Designing a nanobody against a VanZ family protein

The target was a VanZ family protein, or possibly one domain of it, from an unclassified Ignavibacteriota organism: MYRMIYFIPWLLFSLSIIYLSHQEKIEFLDNAFYLSDKLLHFVAYFFYGLTIQFALINSTNYNKRKYYLIVIIIGSSFGISDEIHQYFIEGRSSDIFDWVADTLGIFTSLFLKNLVLWIKNRVGLLLN

The starting binder was a nanobody of 121 residues: QVQLQESGGGLVQAGGSLRLSCTYSGQYADFYDYGWFRQAPGKERETVATIEAPSGYTQYADAVKGRFTISRDNAKDTVYLEMNSLKPEDTAVYYCASYLSLSISEDDVNWGQGTQVTVSS

Structure prediction before any mutation:
């Protein structure tokens, strides 16, 4: 069944974020590096939000309010669990503003819900 | 894919009124925009009225402004076209359509089967 193909981008992106978060690195807190790190979190979770939407839009039928809420809950919960995981990794730090950037990325991805739906419809046509 | 079912067409005398209904269903049908289109015999299909989701913003063809009203009831998954002051020129097959605002191509528009409206003198 082709329904599972819609979950593959979400699964792969989740594993990529986990892999990168597990890597030890030297972290320095300065203004230039700090802002680049927040931008990276925002961009990563913006695209993560798109993969969540791609997975959900084929398998569910929510009204607009519930759709937004579920995407934000999944994305922000993944973000906070990632920050908790980083807390236990030597050479990594956790920062509540990383989670804020993650959540803003997820939220921003919701402005592209119609693009995601359009892409899903195109993928459906190709798989038929 | 959004599935569309039109109803409410028929024969009416000039000056009369009809209410067309388009019931939609399918995954995330609420995210789509909807519209009514018509095709008279020997003519090209033309836009009558559209309604955007979720804003409810409506647009009308010049020929029907002030006479036709498009509305949407999300609780009933239905788009309506209230047609008043009907003229013989309004005689056509009326189609409900669904589409996404990103769609420019005719291939991306999903069409209903159509309902005949005939306005007699």
């Amino acid at each position: 069944m082709y329904r599972m193909i819609y979950f593959i981008p979400w699964l792969l992106f989740s594993l990529s974020i986990i892999y990168l978060s597990h890597q030890e690195k030297i972290e320095f807190l300065d203004n230039a590096f700090y802002l680049s790190d927040k931008l990276l979190h925002f961009v990563a979770y913006f695209f993560y939000g798109l993969t969540i939407q791609f997975a959900l839009i084929n398998s569910t039928n929510y009204n607009k309010r519930k759709y937004y809420l579920i995407v934000i809950i999944i994305g922000s919960s993944f973000g906070i669990s990632d920050e908790i995981h980083q807390y236990f990794i030597e050479g990594r730090s956790s920062d509540i503003f990383d989670w804020v950037a993650d959540t803003l990325g997820i939220f921003t991805s919701l402005f592209l819900k119609n693009l995601v739906l359009w892409i899903k419809n195109r993928v459906g046509l190709l798989l038929n | 894919q959004v599935q569309l079912q039109e109803s409410g067409g028929g024969l009416v005398q000039a000056g009369g009124s009809l209410r067309l209904s388009c019931t939609y269903s399918g995954q995330y049908a609420d995210f789509y925009d909807y519209g009514w289109f018509r095709q008279a015999p020997g003519k090209e299909r033309e836009t009558v009225a559209t309604i955007e989701a979720p804003s409810g913003y409506t647009q009308y063809a010049d020929a029907v402004k002030g006479r036709f009203t498009i509305s949407r009831d999300n609780a009933k998954d239905t788009v309506y076209l209230e047609m008043n002051s009907l003229k013989p020129e309004d005689t056509a097959v009326y189609y409900c359509a669904s589409y996404l605002s990103l769609s420019i191509s005719e291939d991306d528009v999903n069409w209903g089967q159509g309902t005949q409206v005939t306005v007699s003198s």

The site on the target had two parts. One ran from I57 through the loop at T60 to N63 and on to K64 and Y67; the other was a helical stretch from K113 to R122. The binder reached across both with CDR1, while CDR2 approached K64 and CDR3 met the helical stretch. Numbering is sequential along each chain, with no antibody scheme. Every structure and every change in binding here came from computation, not measurement.

Step 1. We began with Y to L at position 32 of the binder, in CDR1. This tyrosine rested on the target's L117 and hydrogen-bonded to N121. With the mutation applied, predicted binding went down sharply. No reliable bound structure emerged. Leucine kept a hydrophobic surface but had neither ring nor hydroxyl, and one or both probably mattered.

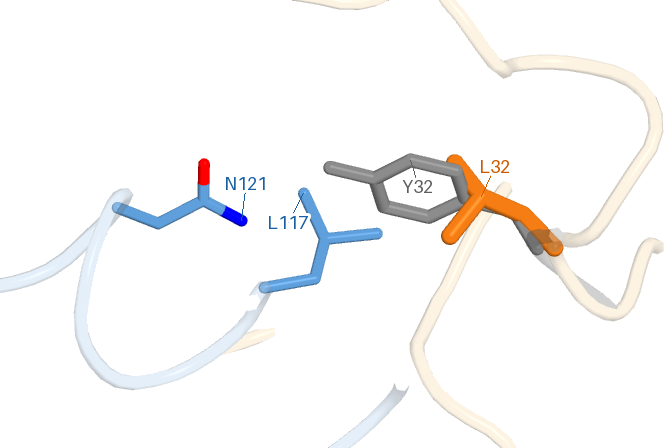
Y to L at position 32, near L117 and N121, with the old side chain gray, the new one orange and target residues blue. In every panel, a dashed line is a polar contact in that particular model; only those that persist from model to model count as bonds in the text.

Step 2. Next came L to E at position 102, in CDR3, where the leucine lay against the target's N114 and L115. The modelled interaction suffered badly, and the variant could not be placed with confidence. A carboxylate is costly to take out of water, and this partly hydrophobic patch likely offered little in return.

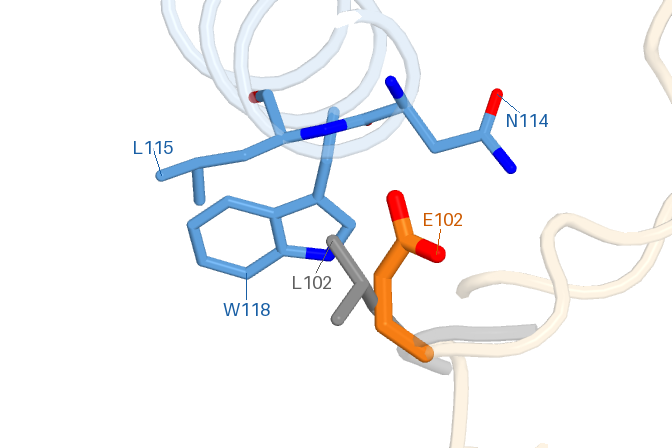
L to E at position 102, with the target's N114, L115 and W118.

Step 3. This step combined D to P at position 30, S to A at position 103 and D to W at position 108. D30 had no stable partner, S103 grazed the target's W118, and D108 hydrogen-bonded to W118 and formed a salt bridge with R122. The binder's predicted hold loosened greatly, leaving no trustworthy complex. Losing the salt bridge or constraining CDR1 with proline could have been responsible, but the mutations could not be separated.

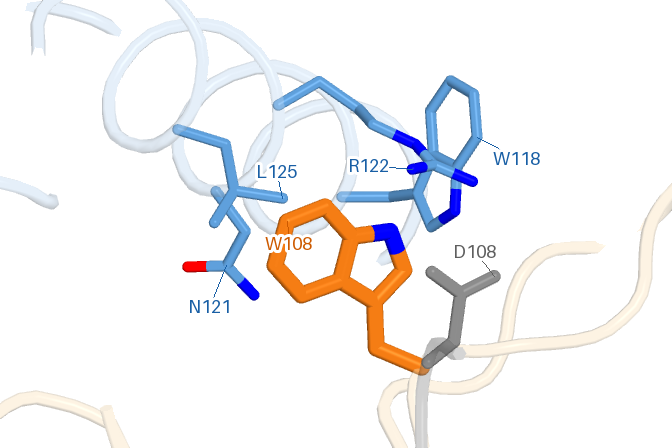
D to W at position 108, with the target's W118, N121 and R122.

Step 4. The mutation was Y to A at position 28, in CDR1. Y28 nestled among the target's I57, T60, N61, Y62, Y67 and L117, hydrogen-bonding to T60 and, through its own backbone, to N61. The computed call was a large loss, with no dependable binding position. A methyl group presumably could not replace a ring that bridged both parts of the site.

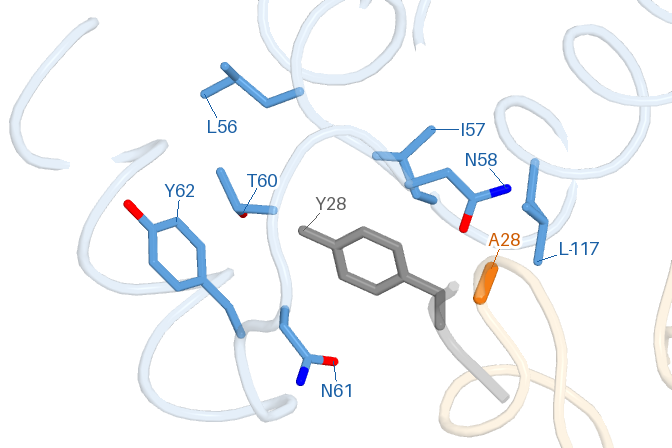
Y to A at position 28, among the target's I57, T60, N61, Y62 and L117.

Step 5. Here we had G to Y at position 26, Q to I at position 27 and D to Y at position 108. G26 brushed the target's N61, Q27 leaned on N61 and hydrogen-bonded to the backbone of N58 and T60, and D108 held W118 and R122. Against the best design so far, still the starting one, predicted binding was judged far worse. No convincing complex formed. Added bulk and lost polar groups were both plausible causes.

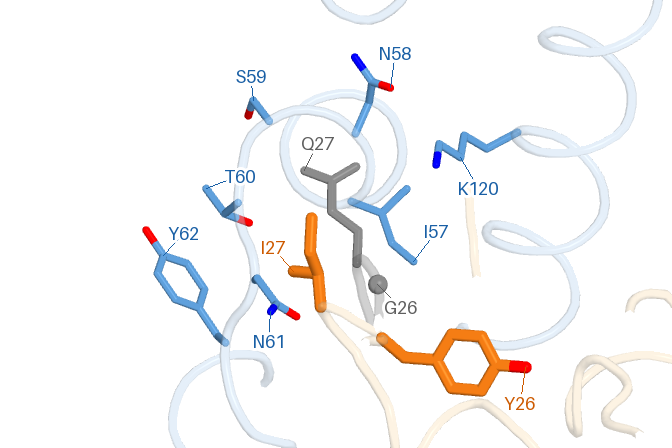
Q to I at position 27 and G to Y at position 26, beside the target's N58, T60 and N61.

Step 6. We then took Q to H at position 27, the glutamine that contacted the target's N58, T60 and N61. The model reported improved binding, and this became the best design so far. H27 hydrogen-bonded to the backbone of I57 and T60 and pressed against I57 and K120. Elsewhere, the binder's G26 gained a backbone hydrogen bond to N61 and L102 reached W118, while F31 left I57. The compact ring, still able to hydrogen-bond, may have seated CDR1 more snugly.

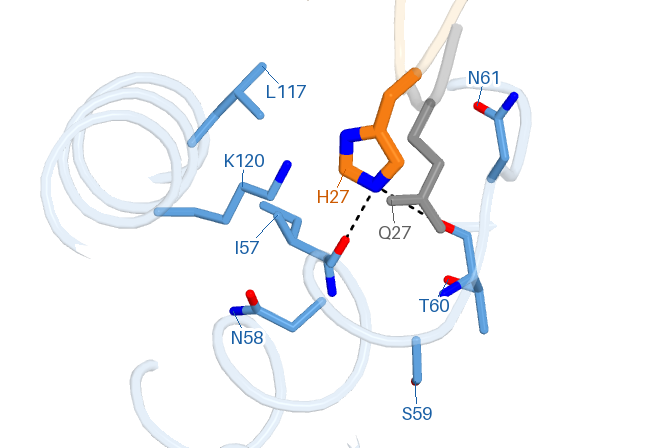
Q to H at position 27, with the target's I57, T60, N61 and K120.

Step 7. With H27 carried forward, the next mutation was D to N at position 30. The aspartate now hydrogen-bonded to the backbone of the target's K64. Predicted binding went down steeply, and the model found no reliable placement. Asparagine has nearly the same shape but no charge, which suggested that the negative charge mattered here.

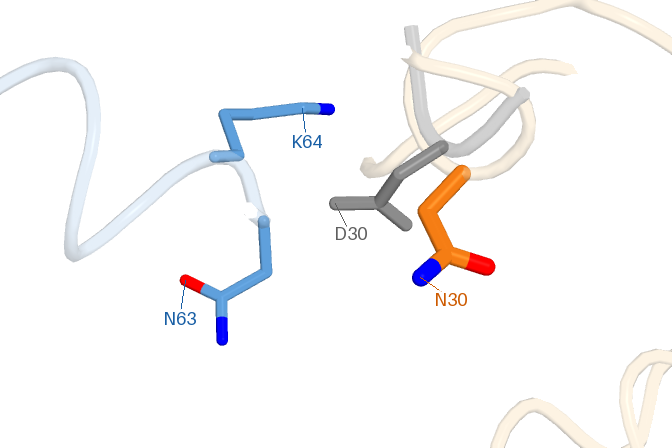
D to N at position 30, near the target's N63 and K64.

Step 8. This variant carried G to S at position 26, F to R at position 31 and L to R at position 100. G26 had its backbone bond to the target's N61, F31 lay against K64, Y67, K113 and L117, and L100 covered L117 and W118. The computed interaction suffered severely, with no credible bound structure. Arginines probably fitted poorly on a hydrophobic surface bordered by lysines, though no mutation was tested alone.

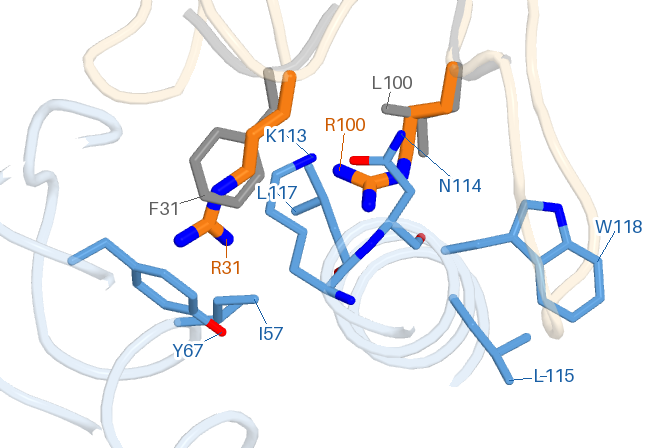
F to R at position 31 and L to R at position 100, with the target's Y67, K113, L117 and W118.

Step 9. Next was Y to D at position 28. The tyrosine had kept its earlier contacts and also hydrogen-bonded to the backbone of the target's Y62. The modelled hold loosened drastically, and no placement could be trusted. Like alanine, aspartate was probably too small for this space, and it also brought a charge toward I57 and L117.

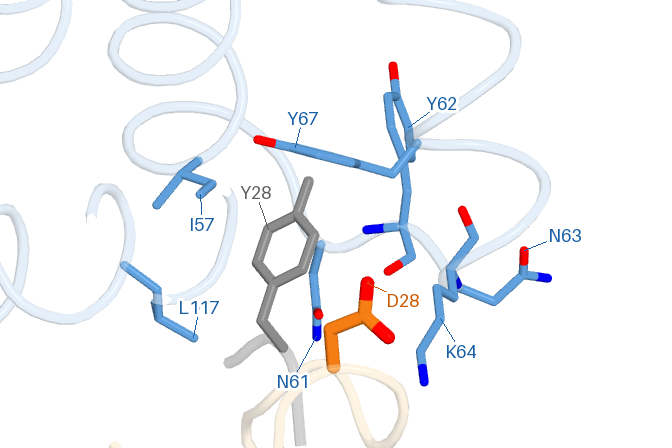
Y to D at position 28, among the target's I57, Y62, Y67 and L117.

Step 10. In CDR2 we had P to D at position 54, where the proline by now only skimmed the target's K64. The predicted call was a gain, giving a new best design so far. D54 formed salt bridges with both K64 and K113, and the backbone of the neighboring A53 gained a hydrogen bond to K64. One acidic side chain pairing with two lysines was the likely reason.

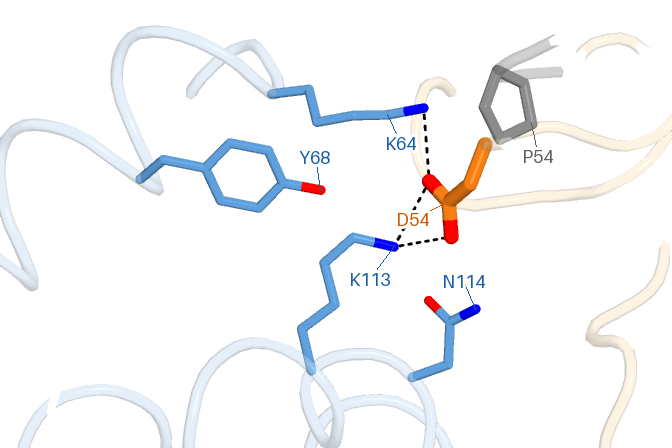
P to D at position 54, with the target's K64, Y68 and K113.

Step 11. On top of H27 and D54 came E to D at position 52, A to S at position 53 and S to A at position 103. E52 had no lasting target contact, A53 bonded to the target's K64 through its backbone, and S103 grazed W118. Compared with the best design so far, predicted binding was judged better, and all three were kept. S53 retained the backbone bond, neither D52 nor A103 held a steady contact, and the binder's D30 now also rested against K64. These small shifts did not clearly explain the gain, and no single mutation could be credited.

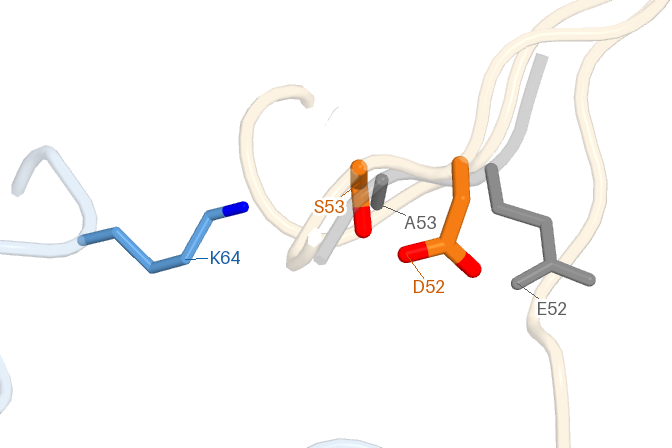
A to S at position 53 and E to D at position 52, near the target's K64.

Step 12. The mutation was H to R at position 27, whose histidine at this stage hydrogen-bonded to the backbone of the target's I57. The model reported impaired binding, so H27 stayed. R27 touched N58 and N61 and bonded to the backbone of T60, but sat close to the target's R3 and K120. The binder's F31 regained I57, while G26 lost its bond to N61 and D30 lost its contacts with K64. Charge repulsion and a shifted CDR1 may both have contributed.

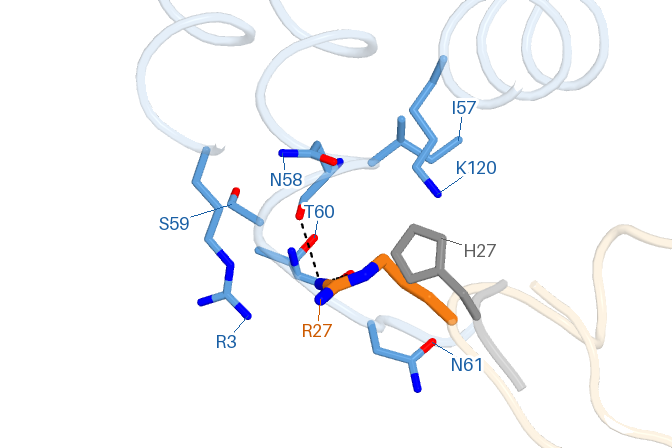
H to R at position 27, with the target's R3, N58, T60, N61 and K120.

Step 13. In CDR3 we took L to P at position 100, where the leucine lay across the target's N114, L117 and W118. With proline there, predicted binding went down. P100 kept L117 and W118 but not N114. Although the binder's H27 picked up N58, T60 and N61, Y28 left L117, and G26 and D30 lost their hydrogen bonds. The shorter, stiffer residue seemed to unsettle the fit as far away as CDR1.

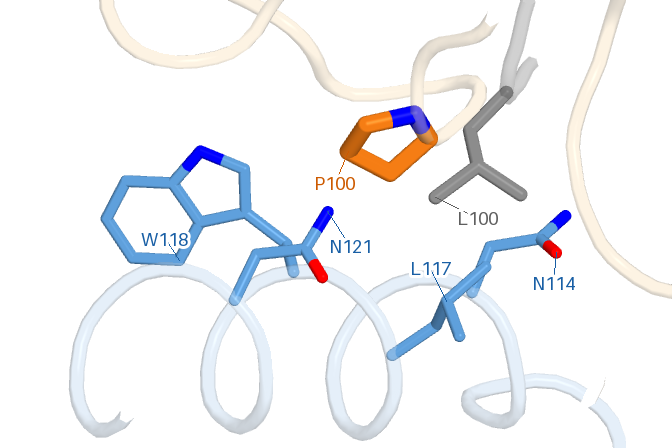
L to P at position 100, with the target's N114, L117 and W118.

Step 14. Next came L to V at position 102, which was touching the target's N114, L115 and W118. The modelled interaction was essentially unaffected, and leucine was retained. V102 reached the same three residues, and the binder's D108 regained a hydrogen bond to W118. Set beside the glutamate result, this suggested that hydrophobic character mattered more than exact length.

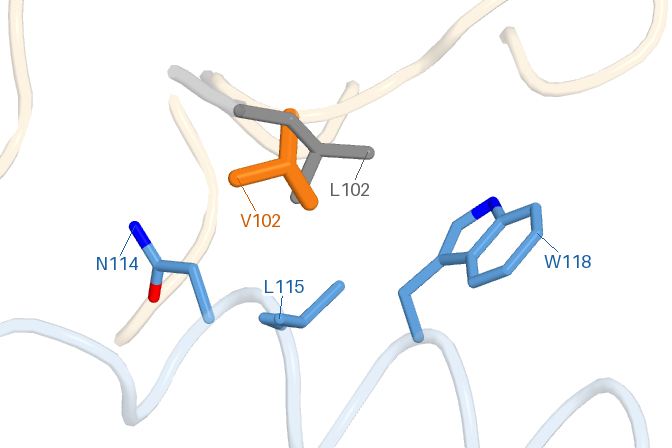
L to V at position 102, with the target's N114, L115 and W118.

Step 15. This step joined Y to F at position 28, Y to R at position 32 and L to R at position 100. All three original residues touched the target's L117. Y28 also bonded to the T60 to Y62 loop, Y32 bonded to N121, and L100 met N114 and W118. The predicted hold loosened greatly, with no dependable complex. Two positive charges beside L117 were a plausible cause, so the result could not show whether Y28 needed its hydroxyl.

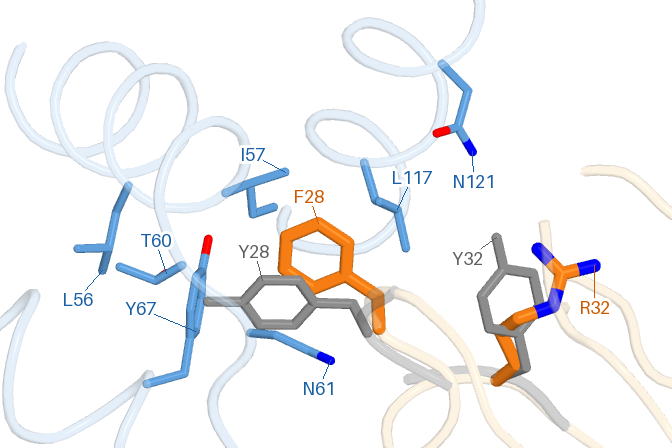
Y to F at position 28 and Y to R at position 32, with the target's T60, L117 and N121.

Step 16. The mutation was H to Q at position 27, exchanging the histidine bonded to the target's I57 backbone for the starting residue. The computed call was a loss. Q27 hydrogen-bonded to K120 and to the backbone of I57, N58 and T60, and rested on N61. Yet, as with arginine, F31 returned to I57 while G26 and D30 lost their contacts. Histidine's advantage therefore seemed to lie in how it positioned the loop, more than in its own bonds.

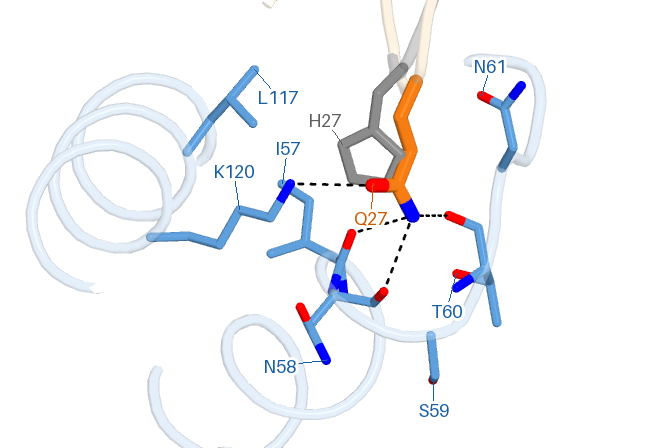
H to Q at position 27, with the target's I57, N58, T60 and K120.

Step 17. We took D to E at position 30, where the aspartate rested against the target's K64 and bonded to its backbone. Against the best design so far, predicted binding was judged about equivalent, and D30 stayed. E30 kept the backbone bond and leaned on N63 instead. Since glutamate was tolerated and asparagine was not, charge appeared to count for more than length.

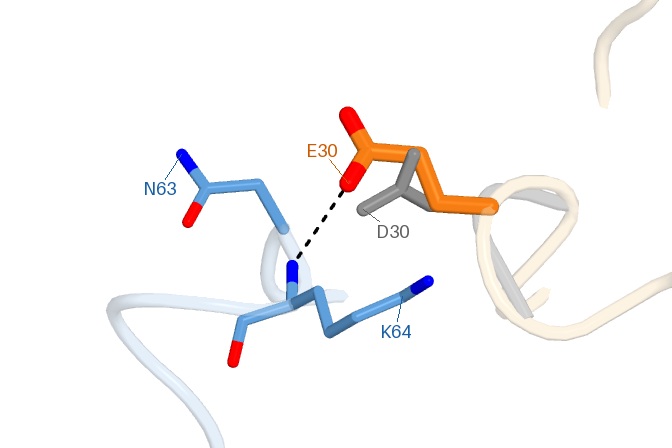
D to E at position 30, near the target's N63 and K64.

The best design overall came from step 11. It carried Q to H at position 27, E to D at 52, A to S at 53, P to D at 54 and S to A at 103. Its predicted binding was far better than that of the starting design, although the modelled interface was only moderately confident.

Its sequence was: QVQLQESGGGLVQAGGSLRLSCTYSGHYADFYDYGWFRQAPGKERETVATIDSDSGYTQYADAVKGRFTISRDNAKDTVYLEMNSLKPEDTAVYYCASYLSLAISEDDVNWGQGTQVTVSS

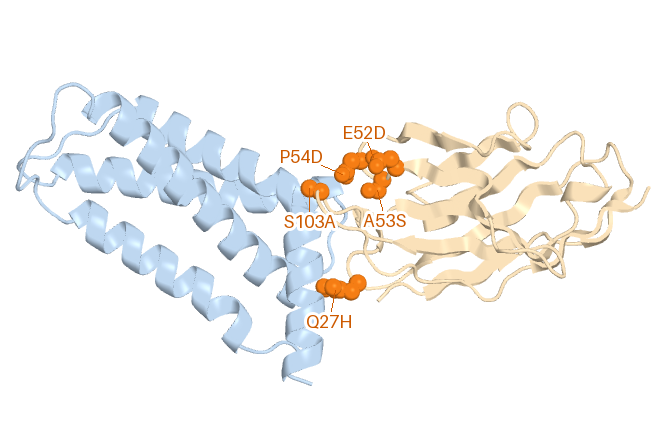
The final complex, with the target pale blue, the binder pale orange and the side chains that differ from the start as orange spheres.

For this target, the predictions favored a binder with an aromatic core in CDR1. Y28 bridged the target's loop and L117, Y32 joined L117 to N121, and F31 lay alongside, though it was never changed alone. They favored histidine over glutamine or arginine at position 27, and acidic residues toward the target's lysines: D or E at position 30 by K64, and D at position 54 between K64 and K113. In CDR3 they favored hydrophobic side chains against N114 to W118, with leucine at position 100 and leucine or valine at 102.

The predictions argued against replacing either of those tyrosines with a smaller, nonaromatic residue, neutralizing position 30, or placing proline at 100 or glutamate at 102. Every variant that added arginine to this already positive site was also predicted to bind worse, although only at position 27 was that change tested alone.